Interviewer: The target is an HMA domain-containing protein from Coriobacteriales: MKYIIKTEGLMCGHCDASVETELLKVAGVTDADADHETQTVEVETSEAVDTNLLAQAVHAAGEKFHALSVTEA

The starting antibody Fv, numbered sequentially along each chain, is: VH: QVQLVQSGAEVKKPGSSVKVSCKASGYTFNNHVIHWVRQAPGQGLEWMGEIPVEFGITDYNQRFKGRVTITADESTSTAYMELSSLRSEDTAVYYCARIERERHLALSIWGQGTLVTVSS VL: DIVMTQTPLSLSVTPGQPASISCRSSQSLVDLEGNIFLHWYLQKPGQSPQLLIYEGSNRESGVPDRFSGSGSGTDFTLKISRVEAEDVGVYYCMQTFDDPYTFGQGTKLEIK

Predicted structure:
């Protein structure tokens, strides 16, 4: 499955990498591609994942990083 | 146009609680983070906390730990800040605010402020 | 918490003259990519704060070009090239580098 996360607070490639690292810790997540230029994270999963867990992972990567919305693509 | 409109002034006794509302219009409420900032009379600004509306993963300034609760009601496009165990030092104007551009983190849209007076 | 120190705390300026306000942080507000997490606000008498400068040097839409921001690391400056009567109020710097976000104590600008 594929999810699109709209974010706030990602300012650089290190922010992107931190968010990707935290998302990959979520069970079922197989890939994550964060882009601070668009404030968008693309997440691929092997099964349906609770979107609250995706939002928590984004925030775990940095105190100023927030998931604003998550939609299934 | 984007607007944040706050509830009216309140007078409270020490030990009570206050809940200030912040009604948003002109944008998709769920897609943003609402911040709360206060200003004691004649004093500077103090950040209280924030709520990303969709998921409700709140952050609080530790100076208010245990006394501040920030919530949002998506159905009414309204954010709330509740401050409990009020003291005279909590007399202040309380503002809600948000960022206009997601990656800048600068608070560009501010409510008009709500005066809360705590006195015996 | 990141401590933000403004100088001067009060400034009295003849109209048409320049003004300069300093903001110093207890740690760097610049990330490894060079992004600056320092912003300037003006609070006019009886009003909510309004954003003047974001990310160190960028003017918010509608802010006159007589306002400019500069600096990096821990030292930041707001300059007004020619002070006008409408510039009266309290100026604040704010950092958004780390939680909790913090403000300077404010600089009151008056016309003499």
């Amino acid at each position: 499955m594929k999810y699109i996360i709209k974010t706030e607070g990602l300012m650089c490639g290190h922010c992107d990498a931190s968010v990707e690292t935290e998302l990959l810790k979520v069970a079922g997540v197989t890939d994550a591609d964060a882009d601070h230029e668009t404030q968008t994270v693309e997440v691929e999963t092997s099964e349906a994942v609770d979107t609250n867990l995706l939002a928590q992972a984004v925030h775990a990567a940095g105190e100023k990083f927030h998931a604003l919305s998550v939609t299934e693509a | 146009q984007v607007q944040l409109v706050q509830s009216g002034a309140e007078v409270k006794k020490p030990g009570s609680s206050v809940k200030v509302s912040c009604k948003a219009s002109g944008y998709t409420f769920n897609n943003h983070v609402i911040h709360w900032v206060r200003q004691a009379p004649g004093q500077g600004l103090e950040w209280m906390g924030e709520i990303p509306v969709e998921f409700g993963i709140t952050d609080y300034n530790q100076r208010f730990k245990g006394r501040v609760t920030i919530t949002a009601d998506e159905s009414t496009s309204t954010a709330y800040m509740e401050l409990s165990s009020l003291r005279s030092e909590d007399t202040a104007v309380y503002y809600c605010a948000r960022i206009e551009r997601e990656r800048h983190l600068a608070l560009s849209i501010w409510g008009q402020g709500t005066l809360v007076t705590v006195s015996s | 918490d990141i401590v933000m120190t403004q100088t001067p705390l009060s400034l009295s300026v003849t109209p048409g003259q320049p003004a300069s306000i300093s903001c110093r942080s207890s740690q760097s507000l610049v990330d490894l990519e060079g992004n600056i997490f320092l912003h300037w606000y003006l609070q006019k008498p009886g009003q909510s704060p309004q954003l003047l400068i974001y990310e160190g040097s960028n003017r918010e839409s509608g802010v006159p070009d007589r306002f400019s921001g500069s600096g990096s690391g821990t030292d930041f400056t707001l300059k007004i090239s020619r002070v006008e009567a409408e510039d009266v109020g309290v100026y604040y710097c704010m950092q958004t580098f780390d939680d909790p976000y913090t403000f300077g104590q404010g600089t009151k600008l008056e016309i003499k």

Designer: None of these binders has been made or assayed, so all structures and binding effects are predictions.

Interviewer: The first step combines VH E54→R, VH E102→V, VL E33→D and VL F97→T. What do the original residues touch, and what happens?

Designer: VH E54 grazes target L68, VH E102 meets target E8 and G9, VL E33 touches target C12 and H14, and the VL F97 backbone hydrogen-bonds to target K64. Predicted binding is reduced, so the start remains our reference, the best design so far. Hydrogen bonds to target G9, H14 and K64 disappear, and any of those losses could matter.

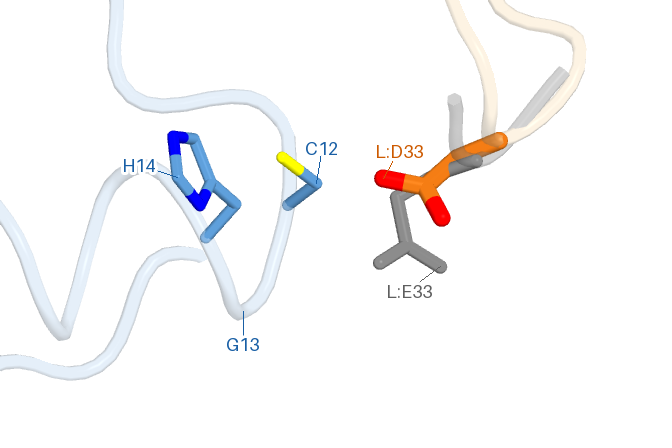
VL E33→D beside target C12, G13 and H14, with the old side chain gray, the new one orange and target residues blue. Dashes in these pictures mark polar contacts in a single prediction; the discussion ignores those that don't recur across predictions.

Interviewer: VL Y101 only brushes target K64. What does VL Y101→E do?

Designer: It improves predicted binding and becomes the reference. The glutamate forms a salt bridge with target K64, as does VL D99, while VL F37 and VL F97 lose their hold on that lysine. Pairing its positive charge seems worth more than the contacts given up.

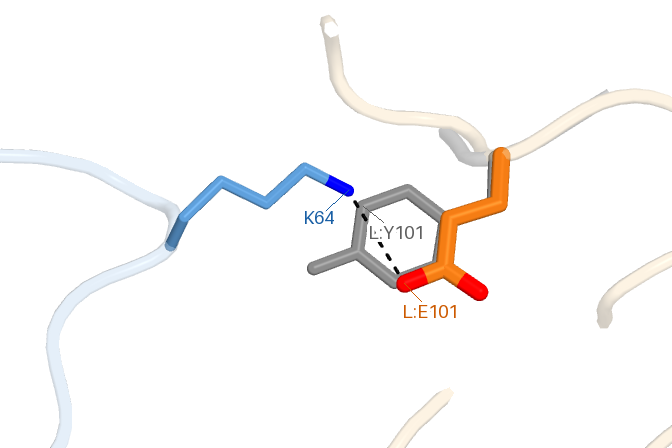
VL Y101→E with target K64.

Interviewer: How about VH I57→V, VH I99→V, VH L105→V and VL D99→Y?

Designer: VH I57 rests on target A55, Q56 and H59, and VL D99 engages target E63 and K64, while the other two make only glancing contact. Predicted binding is greatly reduced. No reliable arrangement of the complex emerges, so lost helix packing or a lost salt bridge can only be guesses.

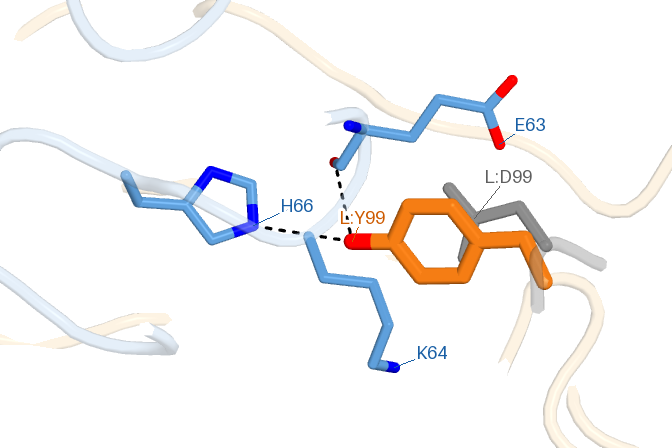
VL D99→Y with target E63, K64 and H66.

Interviewer: And VH P52→T, VH I57→T, VH R103→N and VL E33→H?

Designer: The proline sits against target H66, the isoleucine on the helix around target A55, the arginine on target E37 and Q39, and the glutamate at target C12 and G13. This variant is far less likely to bind, by the model. Its placement is uncertain, and no single substitution can be blamed.

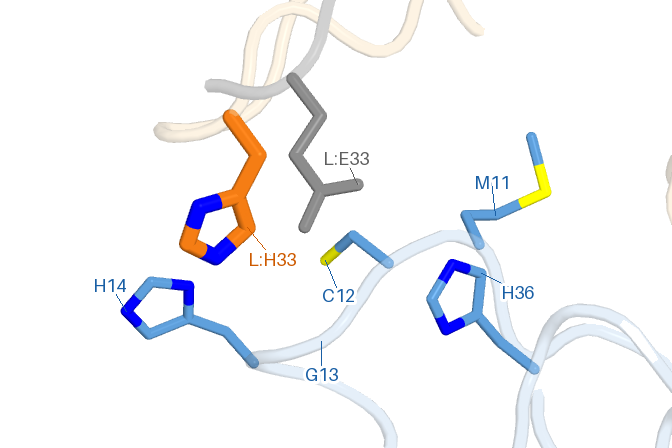
VL E33→H with target M11, C12, G13, H14 and H36.

Interviewer: VH F55 lies across target T51, N52, A55, A67, S69 and V70. What follows from VH F55→I?

Designer: Predicted binding is reduced. Isoleucine reaches target L68 but gives up target T51, N52 and V70, and VH P52 slips off target H66. Although neighbours gain contacts, the smaller branched side chain probably cannot span helix and strand as the ring does.

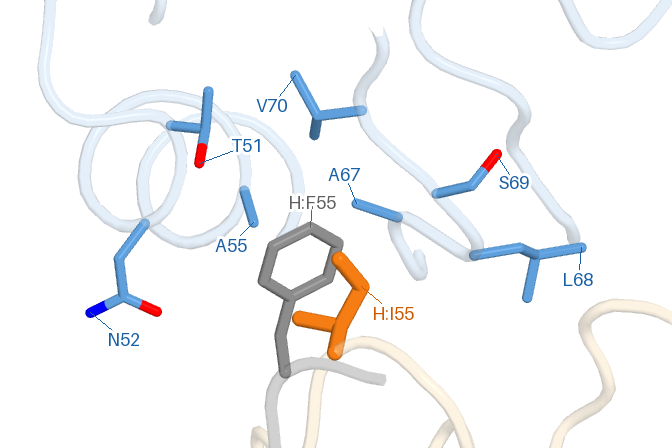
VH F55→I among target T51, N52, A55 and A67 through V70.

Interviewer: VH E102 now only skims the area around target E8, G9 and Q39. What about VH E102→P?

Designer: Predicted binding is essentially unchanged, and the reference stays. Proline leans on target E8 and makes a backbone hydrogen bond with target G9, while VH R103 loses its packing against target Q39. The acidic side chain appears dispensable here.

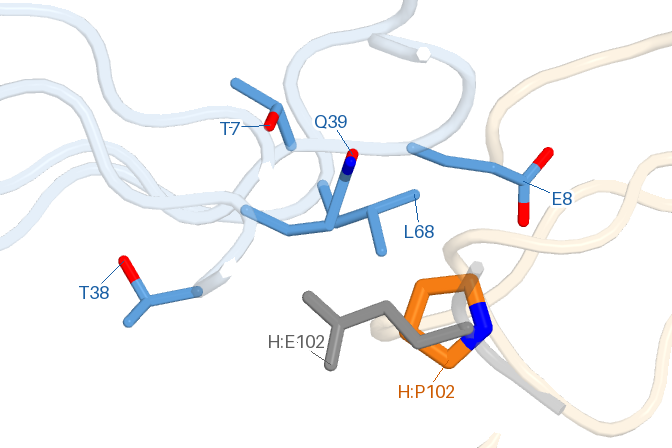
VH E102→P with target T7, E8, T38, Q39 and L68.

Interviewer: Next come VH P52→Q, VH E102→N, VL F97→L and VL D99→S.

Designer: VH P52 touches target H66 and VL D99 pairs with target K64, whereas the other two are marginal. The set reduces predicted binding. The glutamine adds a hydrogen bond to the target A67 backbone, but the serine lacks the salt bridge, and VH D59 loses its bond to target H59. The losses may outweigh the gains.

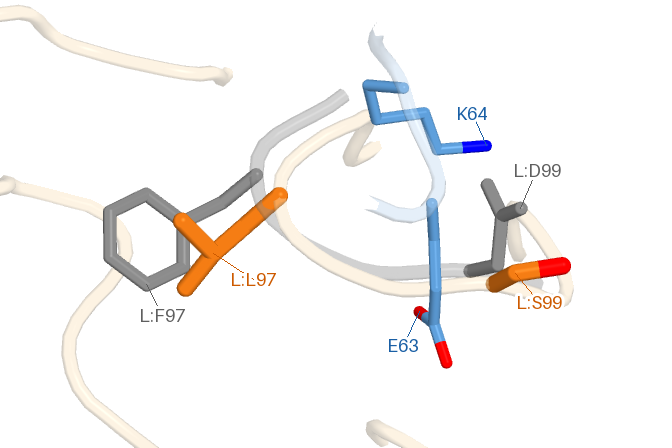
VL D99→S and VL F97→L with target E63 and K64.

Interviewer: VL E33 rests on target C12 and hydrogen-bonds to the target G13 backbone. How does VL E33→Y fare?

Designer: By the model, it is less likely to bind. Tyrosine keeps target C12 and adds packing and a hydrogen bond with target H14, yet loses the backbone bond. A carboxylate with glutamate's reach may suit this spot, since backbone amides at the start of a helix often welcome negative charge.

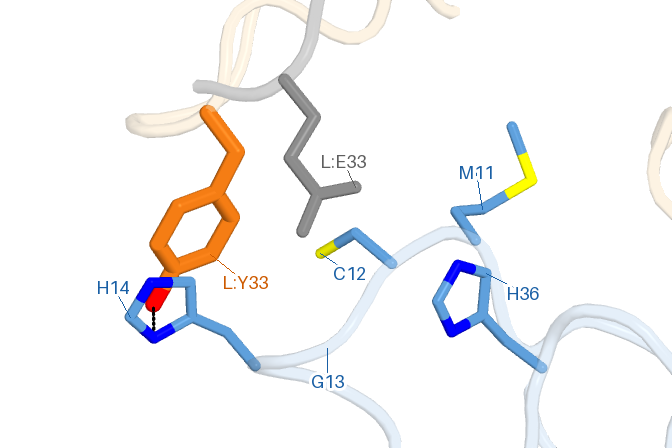
VL E33→Y with target M11, C12, G13, H14 and H36.

Interviewer: VL D99 pairs with target K64 and contacts target E63, another acid. What does VL D99→N bring?

Designer: Predicted binding is improved, making this the reference. Asparagine keeps the packing and backbone hydrogen bond with target E63, and trades the salt bridge to target K64 for a hydrogen bond. It likely relieves repulsion while still holding the lysine, which has VL E101 as a charged partner.

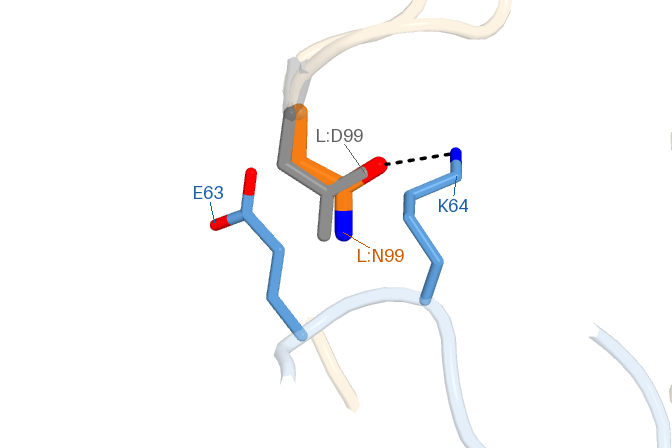
VL D99→N with target E63 and K64.

Interviewer: What of VH H32→V, VH V33→N, VL D31→I and VL T96→Q?

Designer: VH V33 presses against target E8 and H66. The others make light contact, VH H32 with target L68, VL D31 with target M11 and C12, and VL T96 with target K64. Predicted binding is sharply reduced. Without a dependable structure, the contacts cannot explain why.

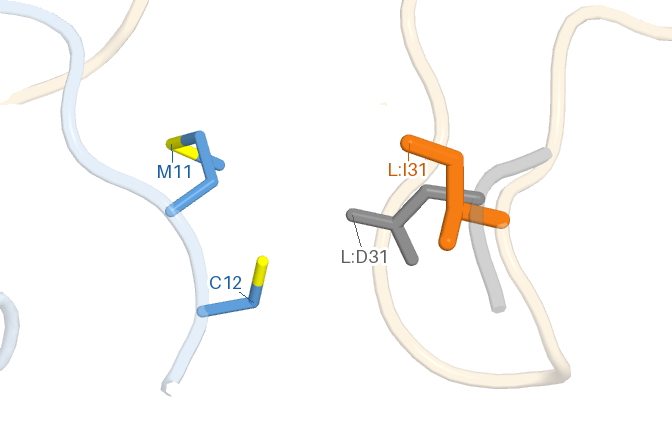
VL D31→I laid onto the earlier design's pose, with target M11 and C12.

Interviewer: Now take VH N31→E, VH I99→V, VL F37→Y and VL D98→Q.

Designer: VH N31 grazes target L68 and S69, VH I99 grazes target E8, VL F37 rests on target M11, and VL D98 sits near the like-charged target E63. Predicted binding is improved, and all four enter the reference. VH E31 forms a salt bridge with target K6, and VH E50 gains one with target K64. VL Q98 removes an acid beside target E63, while the valine and tyrosine keep similar contacts. Better charge matching is a plausible reason, though no substitution is isolated.

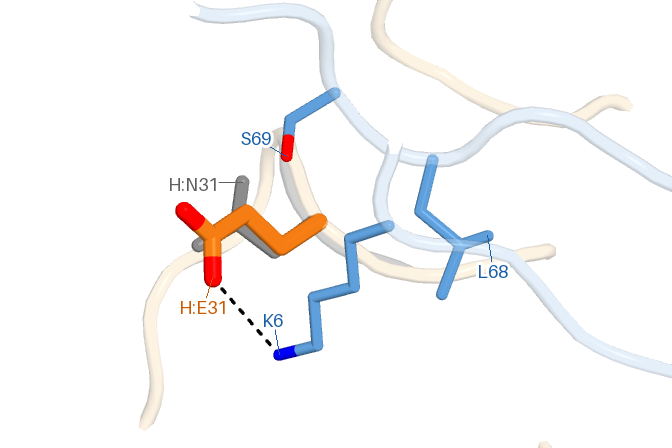
VH N31→E with target K6, L68 and S69.

Interviewer: What happens with VH F55→Y, VH I57→Y, VL E33→F and VL N35→R?

Designer: The VH pair covers the patch around target A55, and the VL pair hydrogen-bonds to the backbone at target G13 and M11. The result is much less likely to bind, by the model. Both tyrosines find hydrogen bonds to the target backbone, but packing against target T51 and Q56 goes, as does the bond to target G13. Added polar contacts apparently cannot make up for a poorer fit.

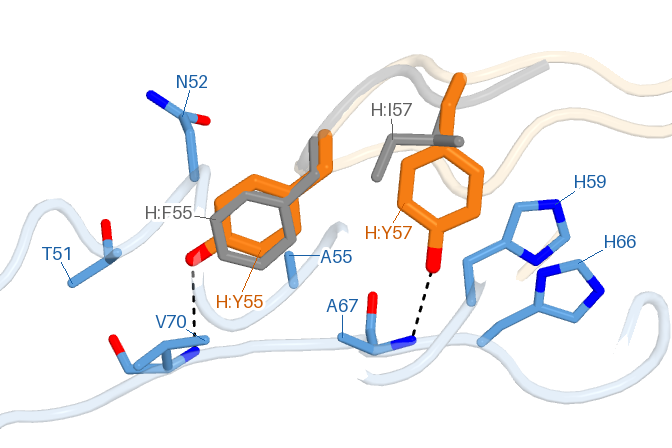
VH F55→Y and VH I57→Y with target T51, N52, A55, H59, H66, A67 and V70.

Interviewer: VH H35 hardly reaches target K64. What about VH H35→F?

Designer: That substitution alone greatly reduces predicted binding, and the complex has no trustworthy pose. So faint a contact does not explain it. This position usually faces the junction of VH and VL, so the histidine may support the shape of the binding site.

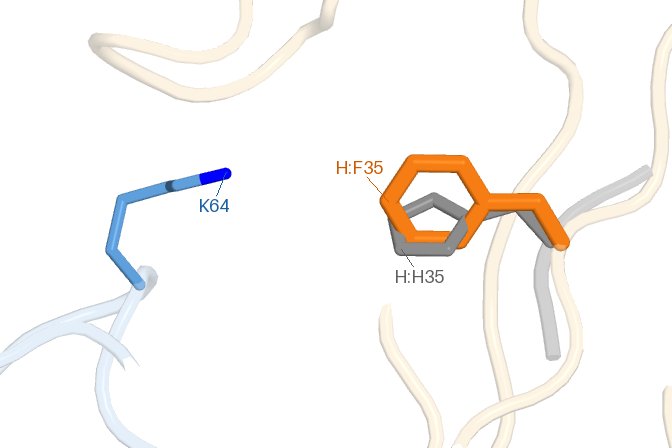
VH H35→F with target K64.

Interviewer: VH R103 brushes target L10, M11, H36 and Q39. How does VH R103→K compare?

Designer: It leaves predicted binding about unchanged and is not kept. Lysine finds no lasting contact, VH E102 loses target Q39, and VH V99 settles against target E8. The arginine's light contacts probably contribute little.

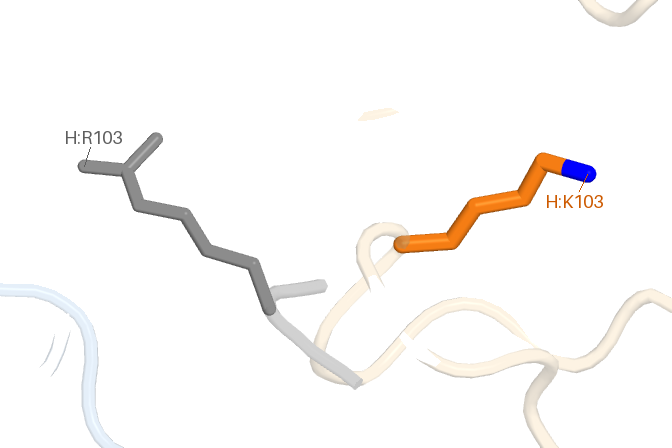
VH R103→K, with the old binder laid onto the new pose and no target residue close enough to draw.

Interviewer: And VL T96→S, where the threonine just grazes target K64?

Designer: Predicted binding is effectively unchanged, so the reference holds. Serine grazes the same lysine, suggesting that the methyl group matters little.

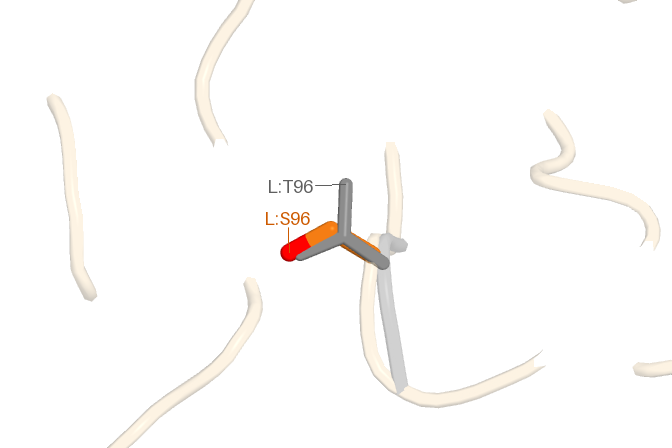
VL T96→S, with no target residue near enough to draw.

Interviewer: This step has VH V99→G, VH E102→R, VH R103→L and VL Y37→F.

Designer: VH E102 lies against target Q39 and VL Y37 against target M11, while the other two touch lightly. Predicted binding is strongly reduced. Neither VH R102 nor VH L103 holds a steady contact, and packing is lost from VH L105 to target G9 and from VL N35 to target M11. VH R101 gains contacts, hinting that CDR-H3 rearranges, perhaps loosened by the glycine.

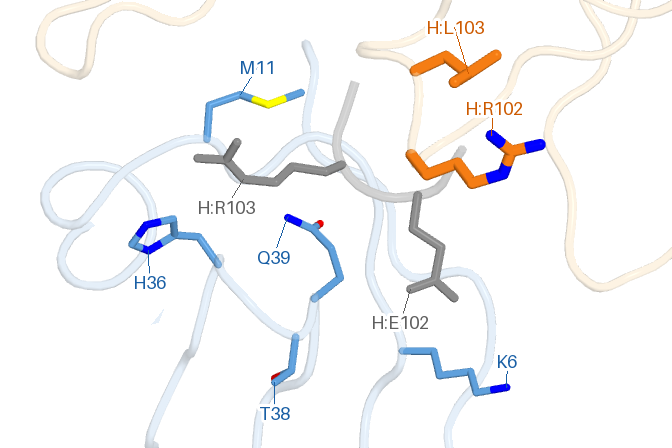
VH E102→R and VH R103→L with target K6, M11, H36, T38 and Q39.

Interviewer: How do VH P52→S, VH F55→H, VH L105→V and VL E55→D do?

Designer: The proline meets target H66, the phenylalanine spans the target's helix and strand, the leucine touches target G9, and the glutamate skims target M11. By the model, the variant is far less likely to bind. Serine and histidine hydrogen-bond to target A67 and N52 respectively, but packing shrinks, VH E50 loses its salt bridge, and VH D59 loses its hydrogen bond. Putting polar groups on this patch may be part of the cost.

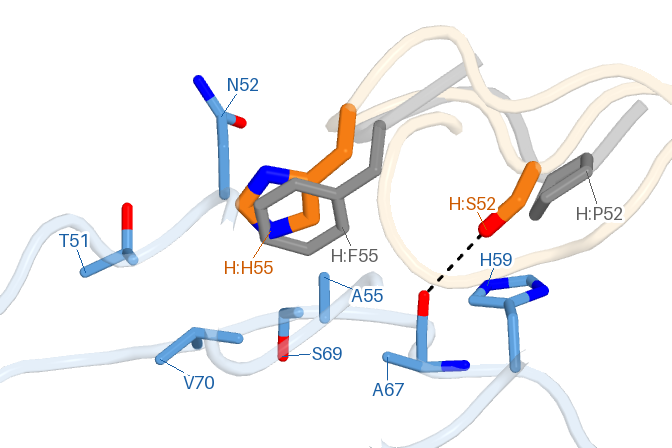
VH F55→H and VH P52→S with target T51, N52, A55, H59, A67, S69 and V70.

Interviewer: VL L32 has no stable contact with the target. What does VL L32→Y change?

Designer: Predicted binding is roughly unchanged, and the reference stands. Tyrosine reaches target H14, and packing appears at target S69 and M11, while VH E102 loses target Q39. Extra contact at the rim seems to add little.

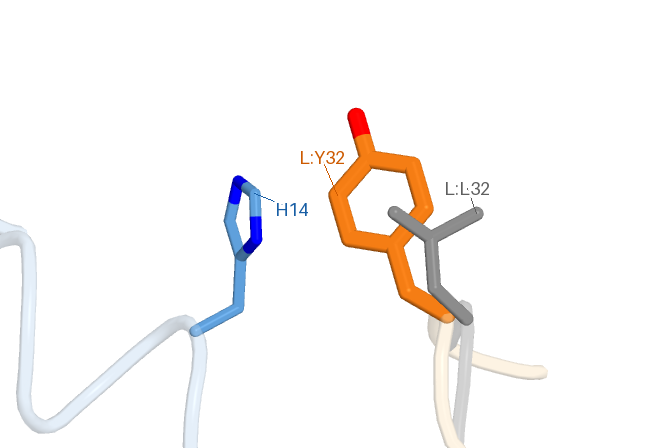
VL L32→Y with target H14.

Interviewer: Which design is best overall?

Designer: It is the reference carrying VH N31→E, VH I99→V, VL F37→Y, VL D98→Q, VL D99→N and VL Y101→E. Its predicted binding is greatly improved over the start, and its interface is modelled with confidence.

Its sequence is: VH: QVQLVQSGAEVKKPGSSVKVSCKASGYTFNEHVIHWVRQAPGQGLEWMGEIPVEFGITDYNQRFKGRVTITADESTSTAYMELSSLRSEDTAVYYCARVERERHLALSIWGQGTLVTVSS VL: DIVMTQTPLSLSVTPGQPASISCRSSQSLVDLEGNIYLHWYLQKPGQSPQLLIYEGSNRESGVPDRFSGSGSGTDFTLKISRVEAEDVGVYYCMQTFQNPETFGQGTKLEIK

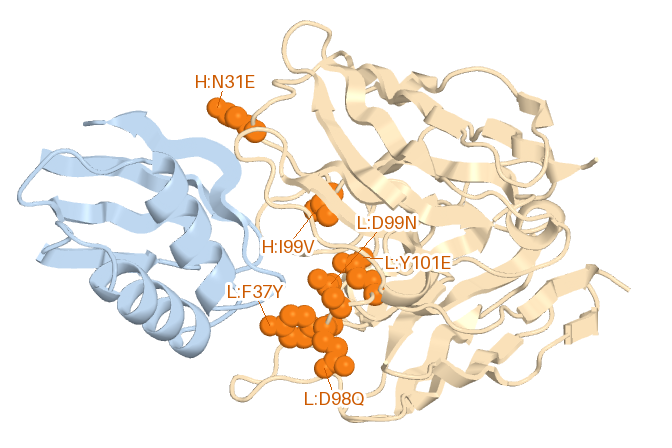
The whole final complex, with the target pale blue, the binder pale orange and side chains that differ from the start as orange spheres.

Interviewer: So what does this target want from a binder?

Designer: The predictions favor matched charges around target E63 and K64, with an acid at VL 101 for the lysine and a neutral amide at VL 99 beside the glutamate. Single substitutions support both. An acid at VH 31 facing target K6 and a neutral residue at VL 98 fit the same logic, but have support only as part of a group.

They also favor hydrophobic packing from CDR-H2, most clearly phenylalanine at VH 55, with VH I57 on the target helix and VH P52 on target H66. Alongside them, VH E50 and VH D59 hydrogen-bond to target H66 and H59. At the other end, VL E33 and VL N35 hold the backbone at target G13 and M11, and an aromatic ring at VL 37 rests on that methionine.

The predictions argue against crowding acids near target E63, putting a smaller branched side chain at VH 55, or placing large aromatics at VL 33 or VH 35. Groups of substitutions that make the CDR-H2 patch more polar also fare poorly, even when they add hydrogen bonds. VH 102, VH 103, VL 32 and VL 96 each tolerate the one substitution made there alone, with no predicted gain.